Designing a minibinder against a MobC relaxosome protein

The target was a MobC family plasmid mobilization relaxosome protein from Gammaproteobacteria.

Target sequence: MKNEKLEHLVTFRLSESEYAPYKAILKQTKISRSKLFRSVFITKSALIEVPAPPRPELARLVFLASKTSNNINQIARKLNNAYSTGAISEKVFIETLNNLVSIERSFTSAVDKC

Starting binder: MKKLEELEKLLDELIEIDDEIYYNVGEIIEILDDLIKDKNGEKREEYEERLLRSIKIHLKLEKKFAKILEKAIEKYEEIEN

Here is the predicted structure of the unmutated complex.
Amino acid sequence: MKNEKLEHLVTFRLSESEYAPYKAILKQTKISRSKLFRSVFITKSALIEVPAPPRPELARLVFLASKTSNNINQIARKLNNAYSTGAISEKVFIETLNNLVSIERSFTSAVDKC
Amino acid sequence: MKKLEELEKLLDELIEIDDEIYYNVGEIIEILDDLIKDKNGEKREEYEERLLRSIKIHLKLEKKFAKILEKAIEKYEEIEN
């Protein structure tokens, strides 16, 4: 690329949540804020020293992996309601909860080994 | 291309198991709703037995899912070498 004159000033503001991902990148890569945002703003597909976009297979894996947590949470919410209203015995509540914990441990083990 | 084909197969297996899990979760939620709705506890023991059977099926399905998920993650990482 040619060394073109940079004649145009662009200013903008980001909320803390909008800025947070870039704050981490700036800290880890030591790239200047100007260079980072110029890459993002003008040449989105050619990010400097940034990994390629996730493969479609990775997106599928992340989606499928999220299902276990969602299922556990969905069941746990109903189970807690049944227990707090006295609809389910303490013995069955604890046994059901222990099965959910066992599932969570299997899931964490599978993900952490990666 | 063989590695990617193997990953796609594992992803397809995960989707099939997820379909079974989805149905099973619906059954568990329905049983819990029935327990809550049974104010006098007339069928409490029946619903509790069904709940425990369904949650054991859920455990088996989720453990199978986790094992295949582990394999899929490992295969994905091999492709990214």

Every structure and every effect on binding described here was predicted by computer, and none was measured.

1. The first mutant carried p.Val25Ile and p.Leu52Tyr, and predicted binding was sharply reduced, so the starting binder remained the reference. Binder Val25 had rested against target Asn71 and Ile75, whereas isoleucine kept only Asn71. On the second helix, Leu52 had met target Val92 and Glu95, while tyrosine only grazed Glu95. Both larger side chains lost a hydrophobic partner, suggesting little room for extra bulk at one or both sites.

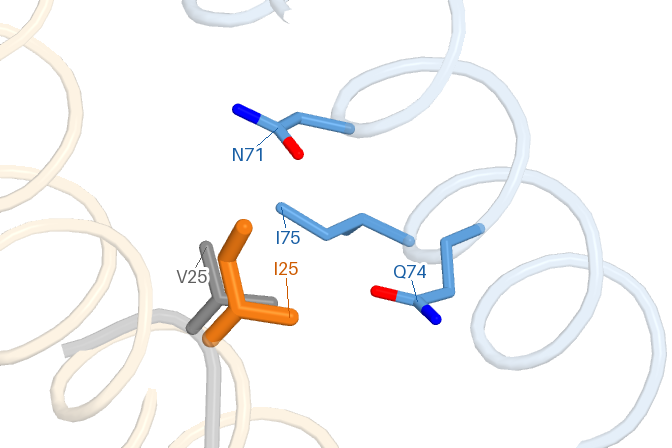
Binder edit p.Val25Ile beside target Asn71, Gln74 and Ile75, with the old side chain gray, the new one orange and target residues blue. The close-ups each come from a single predicted structure, whose polar contacts are dashed; the text follows the consensus of the predictions, so the two can differ.

2. Together, p.Ala66Ile and p.Glu77Ile were predicted to improve binding, and this mutant became the reference. Binder Ala66 had touched only target Ser106, but isoleucine also reached Phe107. Ile77 had less contact with target Cys114 than the glutamate it replaced. The new hydrophobic contact at 66 was the likelier source of the gain, though the edits were not tested separately.

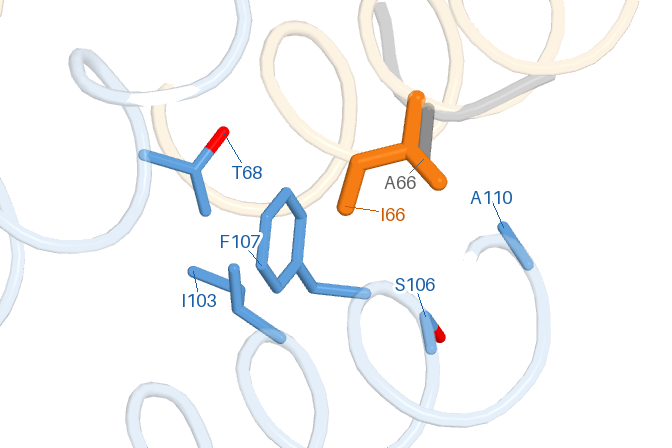
Binder edit p.Ala66Ile near target Ile103, Ser106 and Phe107.

3. With p.Ile29Trp, p.Arg44Ser and p.Lys63Gln, the predicted effect was negative, and the reference stood. Tryptophan kept target Gln74 and Lys78 but lost the Ile75 contact that binder Ile29 had made. Ser44 gave up the arginine's hydrogen bonds to the backbone of target Gly86 and Ala87, and Gln63 lost the lysine's bond to target Ser102. Any of these losses could have contributed.

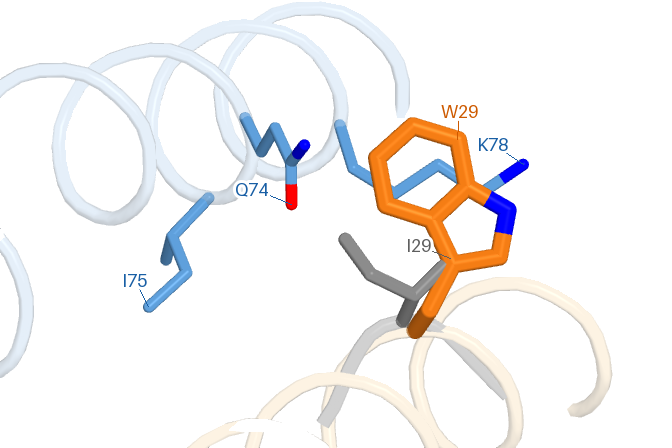
Binder edit p.Ile29Trp beside target Gln74, Ile75 and Lys78.

4. Next came p.Tyr22Gln, p.His58Tyr and p.Leu59Lys, and predicted binding was improved, making this the new reference. Binder Tyr22 had lacked a stable partner, whereas glutamine hydrogen-bonded to target Asn71. Where His58 had touched target Ile75, tyrosine spanned Asn71, Ile75 and Ile103. Lys59 kept the leucine's contact with target Ile103 and added a hydrogen bond to Asn99. Binder Lys56 also gained a salt bridge with target Glu95. Side chains combining polar tips with nonpolar surface appeared to suit this mixed patch, though the credit belonged to the set.

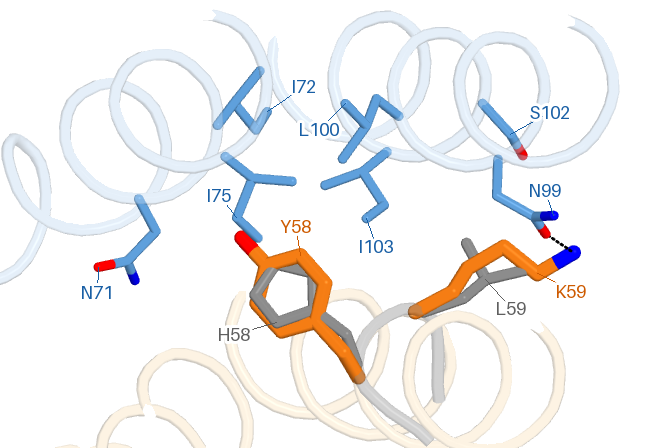
Binder edits p.His58Tyr and p.Leu59Lys among target Asn71, Ile75, Asn99 and Ile103.

5. The combination of p.Leu69Phe, p.Glu70Lys and p.Ile73Leu left predicted binding unchanged and was not kept. Phenylalanine extended binder position 69 from target Ala65 to Leu61, Leu64 and Phe107 as well. However, reversing the charge at 70 removed a salt bridge with target Lys113, and Leu73 lost target Leu61. Gains and losses may have cancelled.

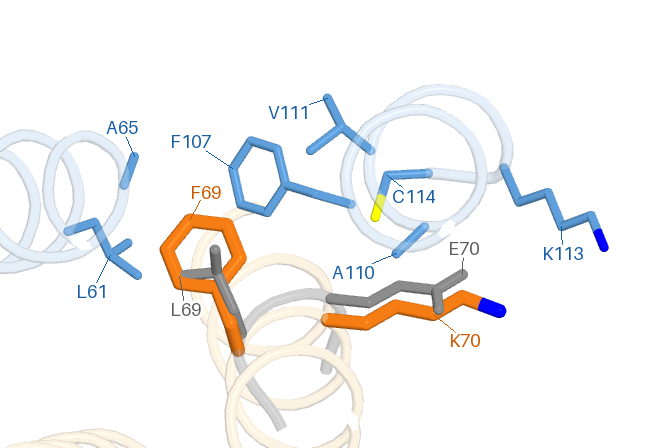
Binder edits p.Leu69Phe and p.Glu70Lys near target Leu61, Ala65, Phe107 and Lys113.

6. The edits p.Asp12Ser, p.Lys63Val and p.Ala72Phe were predicted to impair binding and were dropped. Ser12 lost the aspartate's salt bridge with target Arg60, and Val63 lost the lysine's hold on target Ser102. Phe72 reached target Glu57 and Leu61, well beyond the alanine, but binder Leu4, Leu7 and Leu11 each lost a contact with that same patch. The ring may have nudged the first helix away.

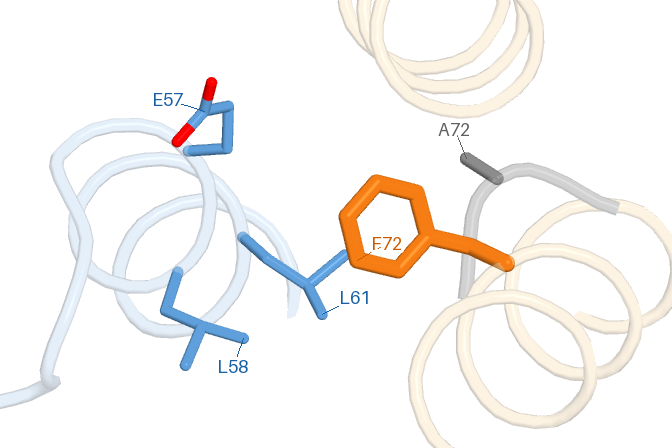
Binder edit p.Ala72Phe beside target Glu57, Leu58 and Leu61.

7. For p.Glu8Leu, p.Glu62Asp and p.Leu69Ile, the predicted effect was strongly negative, so the reference stayed. Leu8 replaced a likely repulsion from target Glu57 with a nonpolar contact. But binder Glu62 had hydrogen-bonded to target Thr68 and Asn71, and aspartate made neither bond, probably because it was one carbon shorter. Ile69 also lost the leucine's contact with target Ala65.

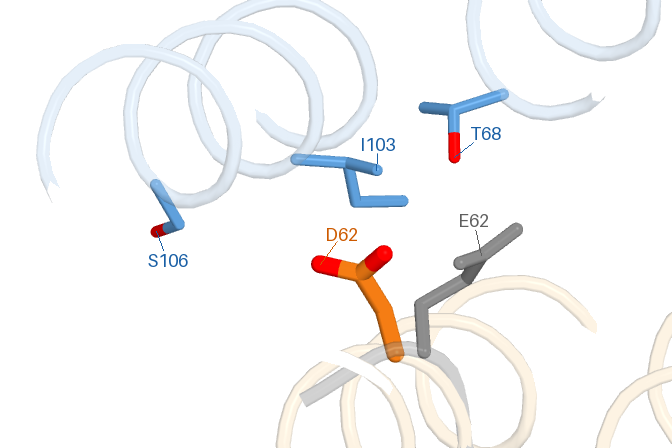
Binder edit p.Glu62Asp near target Thr68, Ile103 and Ser106, with the old binder overlaid on the new pose.

8. A mutant with p.Leu11Ile, p.Ile36Val and p.Glu70Lys showed no real change in predicted binding and was set aside. Binder Ile11 met target Glu57, Arg60 and Leu61, just as leucine had. The smaller Val36 kept target Ala82 but lost Asn81. Lys70 again gave up the salt bridge with target Lys113, which suggested that this pairing was dispensable.

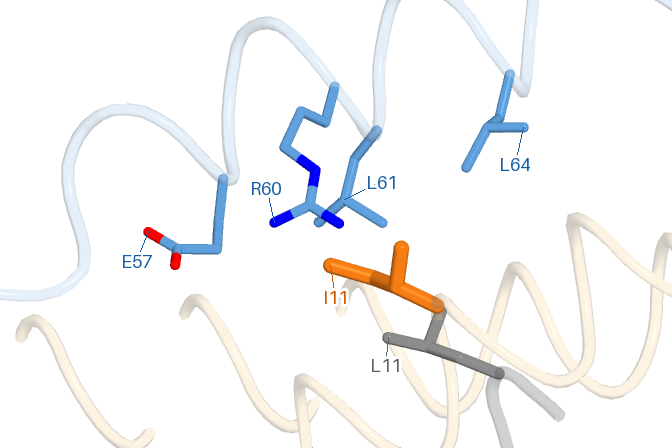
Binder edit p.Leu11Ile beside target Glu57, Arg60 and Leu61.

9. Predicted binding fell steeply with p.Leu7Arg, p.Val25Gln and p.Arg44Trp, and none was retained. Arg7 loosened the leucine's contact with target Glu57. Gln25 kept both of the valine's partners and added a hydrogen bond to target Asn71, while Trp44 lay against target Gly86 and Ala87, which arginine had only skimmed. These local contacts did not explain so large a drop, although binder Leu4, Asp12 and Leu14 also lost partners along the first helix.

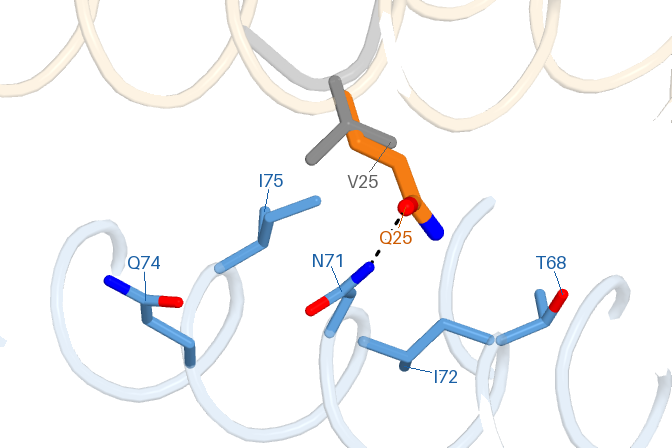
Binder edit p.Val25Gln near target Thr68, Asn71 and Ile75.

10. Pairing p.Leu11Ile with p.Lys39Pro had a neutral predicted effect, and the reference stood. This time binder Ile11 kept only target Leu61. In the binder's loop, proline touched target Ala87, where lysine had made no lasting contact. The salt bridge from binder Asp12 to target Arg60 also vanished, apparently at little cost.

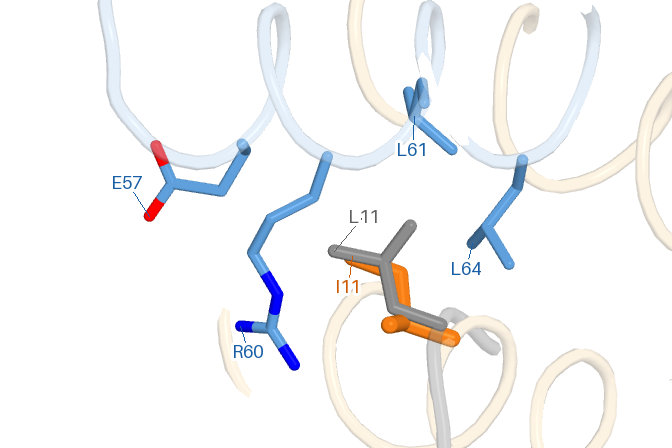
Binder edit p.Leu11Ile near target Glu57, Arg60, Leu61 and Leu64.

11. With p.Ile15Glu and p.Leu32Phe, predicted binding was again unchanged, and neither was adopted. Glu15 preserved the isoleucine's contact with target Leu64 and formed a salt bridge with Arg60. Phe32 added target Ala82 to the leucine's Lys78 and Leu79. Binder Ile29, Ile36 and Glu48 each lost a contact, perhaps offsetting these additions.

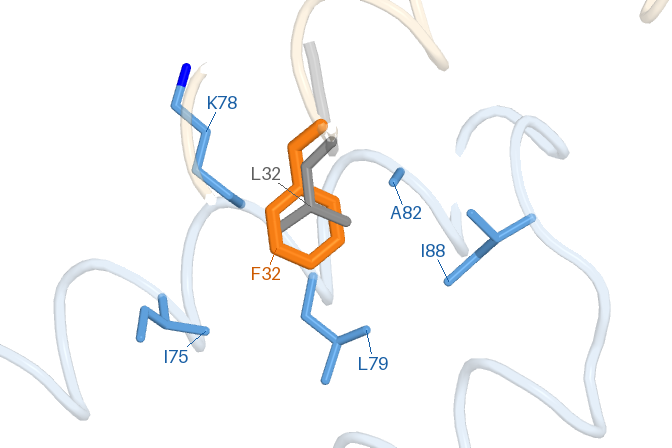
Binder edit p.Leu32Phe beside target Lys78, Leu79 and Ala82.

12. The edits p.Lys63Met and p.Glu74Leu made no appreciable difference to predicted binding and were not carried forward. Methionine traded the lysine's hydrogen bond to target Ser102 for broader contact with Ser102, Ile103 and Ser106. Leu74 settled against target Cys114, which glutamate had only brushed. Since Met63 stayed on the target while glutamine and valine had not, maintaining contact may have mattered more than the bond itself.

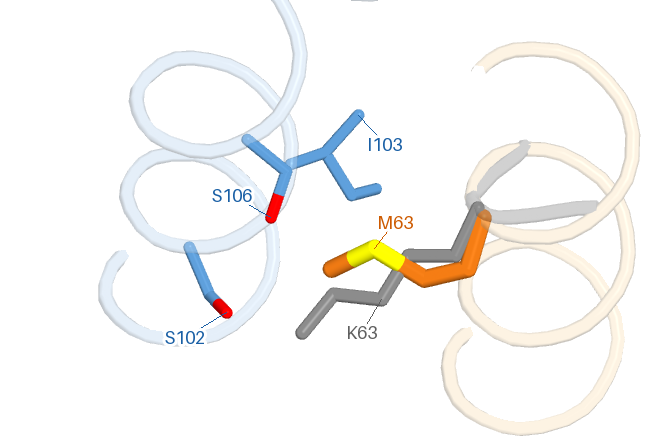
Binder edit p.Lys63Met beside target Ser102, Ile103 and Ser106.

13. Combining p.Gln22Glu, p.Glu48Met and p.Glu62His was predicted to impair binding, so the reference was kept. Binder Glu22 still bonded to target Asn71. Met48 retained target Ile88 and Val92 but lost the glutamate's hydrogen bonds to the side chain and backbone of Ser89. His62 exchanged the bonds to target Thr68 and Asn71 for bonds to Ser106 and the Ile103 backbone. The new partners did not seem to compensate for the old.

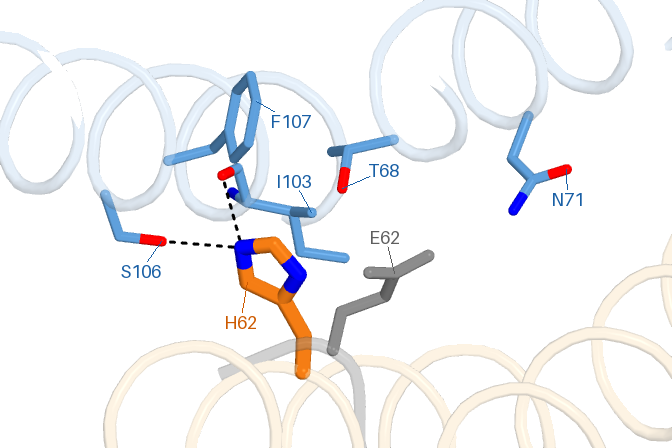
Binder edit p.Glu62His among target Thr68, Asn71, Ile103 and Ser106.

14. The pair p.Tyr58Arg and p.Leu69Tyr had a large negative predicted effect and was discarded. Arg58 kept target Ile103 but lost the tyrosine's contacts with Asn71 and Ile75. Tyr69 kept target Ala65 and added Leu61, including a hydrogen bond to its backbone. Phenylalanine had been tolerated at 69, so ring size alone was an unlikely cause. The loss of the ring at 58, or a hydroxyl in the greasy patch around 69, seemed more plausible.

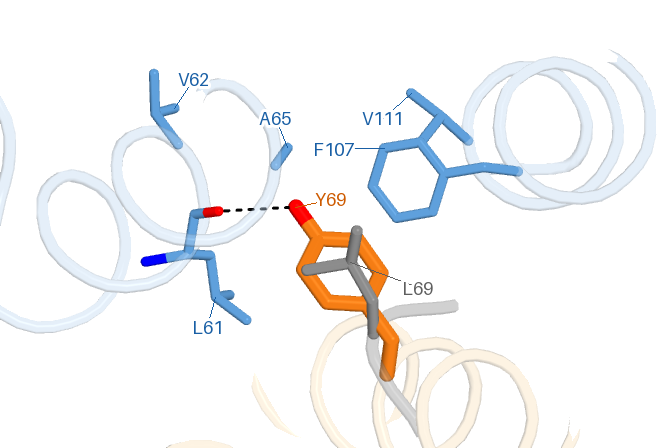
Binder edit p.Leu69Tyr near target Leu61, Ala65 and Phe107.

15. Predicted binding held level with p.Lys39Pro and p.Arg44Gly, and the reference did not change. Binder Pro39 again found target Ala87, which lysine had not held. Glycine removed the arginine's faint contact with the target loop from Gly86 to Ile88. Arg44 therefore appeared to contribute little in this reference, unless the proline made up for its loss.

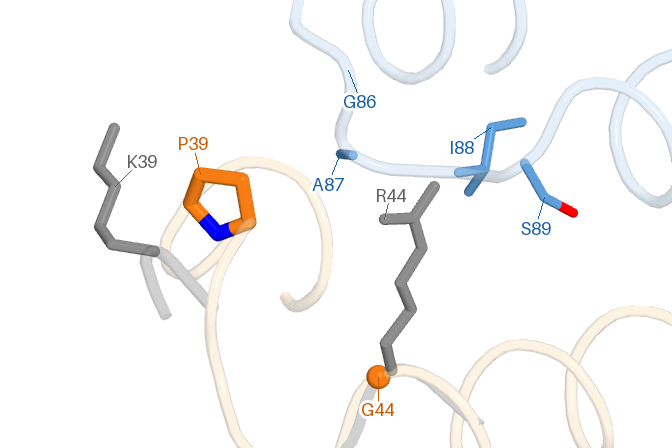
Binder edits p.Arg44Gly and p.Lys39Pro beside target Gly86, Ala87, Ile88 and Ser89.

16. The mutant with p.Ile15Tyr, p.Glu62Ile and p.Tyr76Val had reduced predicted binding and was not kept. Tyr15 touched target Leu64, as isoleucine had. Ile62 retained target Ile103 but could not hydrogen-bond to Thr68 or Asn71. Binder Tyr76 had covered target Arg55, Leu58 and Leu61, whereas valine scarcely reached Leu61. Losses at both the middle and the end of the interface probably contributed.

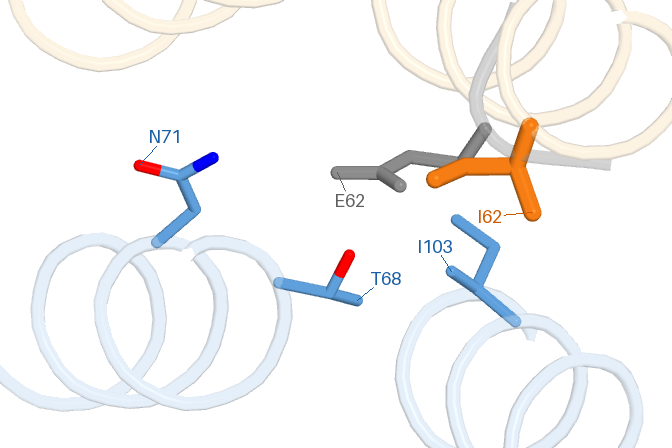
Binder edit p.Glu62Ile near target Thr68, Asn71 and Ile103.

17. For p.Asp18Ser and p.Ile77Asn, the predicted effect was negligible, and the reference remained. Ser18 lost the aspartate's salt bridge with target Lys67, and Asn77 lost the isoleucine's slight contact with target Cys114. Neither interaction looked essential, which supported the inference that binder Ile66 had supplied the gain in the second mutant.

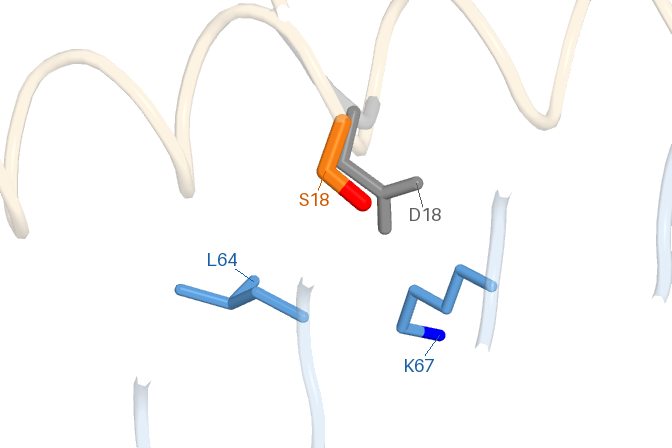
Binder edit p.Asp18Ser beside target Leu64 and Lys67.

18. The edits p.Leu11Ile and p.Asp18Gln left predicted binding essentially unchanged and were not adopted. Binder Ile11 matched the leucine's contacts. Gln18 stayed against target Lys67 and replaced the salt bridge with a hydrogen bond to target Asn71. Position 18 again seemed not to need a charge.

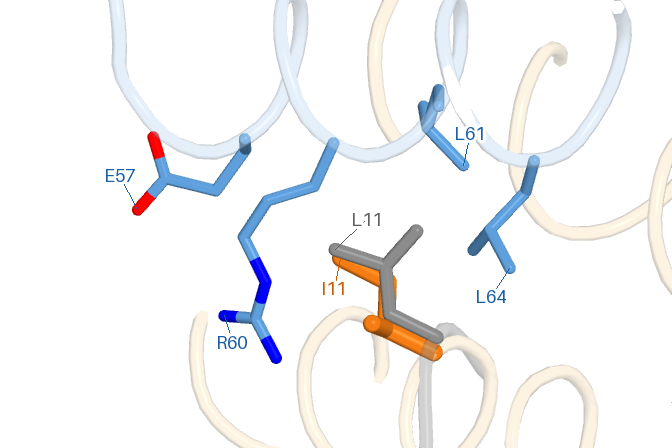
Binder edit p.Leu11Ile with target Glu57, Arg60, Leu61 and Leu64.

19. Together, p.Asp12Leu, p.Tyr58His and p.Glu62Phe were predicted to impair binding severely, and the reference stood. Leu12 lost the salt bridge with target Arg60. His58 held only target Ile103, giving up Asn71 and Ile75. Phe62 reached target Phe107 but lacked the glutamate's hydrogen bonds to Thr68 and Asn71. Because the Arg60 bridge had been lost without penalty before, positions 58 and 62 were the likelier causes.

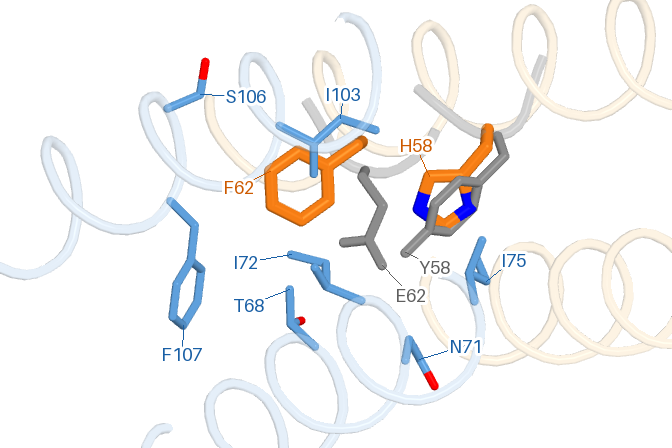
Binder edits p.Glu62Phe and p.Tyr58His among target Thr68, Asn71, Ile75, Ile103 and Phe107.

The best design overall was the fourth mutant, carrying p.Tyr22Gln, p.His58Tyr, p.Leu59Lys, p.Ala66Ile and p.Glu77Ile. Its interface was modelled with confidence, and its predicted binding was improved over the start.

Final binder: MKKLEELEKLLDELIEIDDEIQYNVGEIIEILDDLIKDKNGEKREEYEERLLRSIKIYKKLEKKFIKILEKAIEKYIEIEN

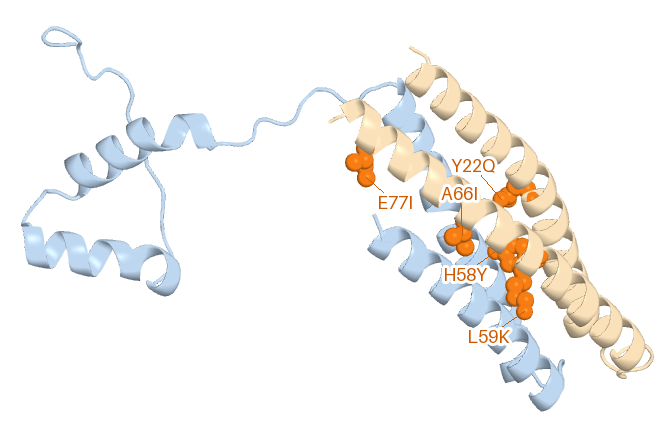
The whole final complex, with the target pale blue, the binder pale orange and side chains that differ from the start shown as orange spheres.

The predictions favored a binder centered on target Thr68, Asn71, Ile75 and Ile103. That meant glutamate at binder position 62, long enough to hydrogen-bond to Thr68 and Asn71, with tyrosine at 58 bridging Asn71, Ile75 and Ile103, and a compact valine at 25. Every mutant that replaced Glu62, Tyr58 or Val25 fared worse, although each carried other edits too. Around this center, the predictions favored Gln22 bonding to target Asn71, Lys59 reaching target Asn99 and Ile66 against target Phe107.

Farther out, they favored leucine at binder position 52, leucine or phenylalanine at 69, and lysine or methionine at 63. More tentatively, they supported keeping Glu48 for target Ser89 and Tyr76 for target Leu58 and Leu61. Binder positions 11, 18, 39, 70 and 77 tolerated the substitutions tried, and individual salt bridges to target Arg60, Lys67, Glu95 and Lys113 appeared expendable. The changes to avoid, by these predictions, were shortening Glu62 or removing its carboxylate, replacing Tyr58 with arginine or histidine, and adding bulk at binder positions 25, 29, 52 or 72, where larger side chains came with lost contacts locally or along the first helix.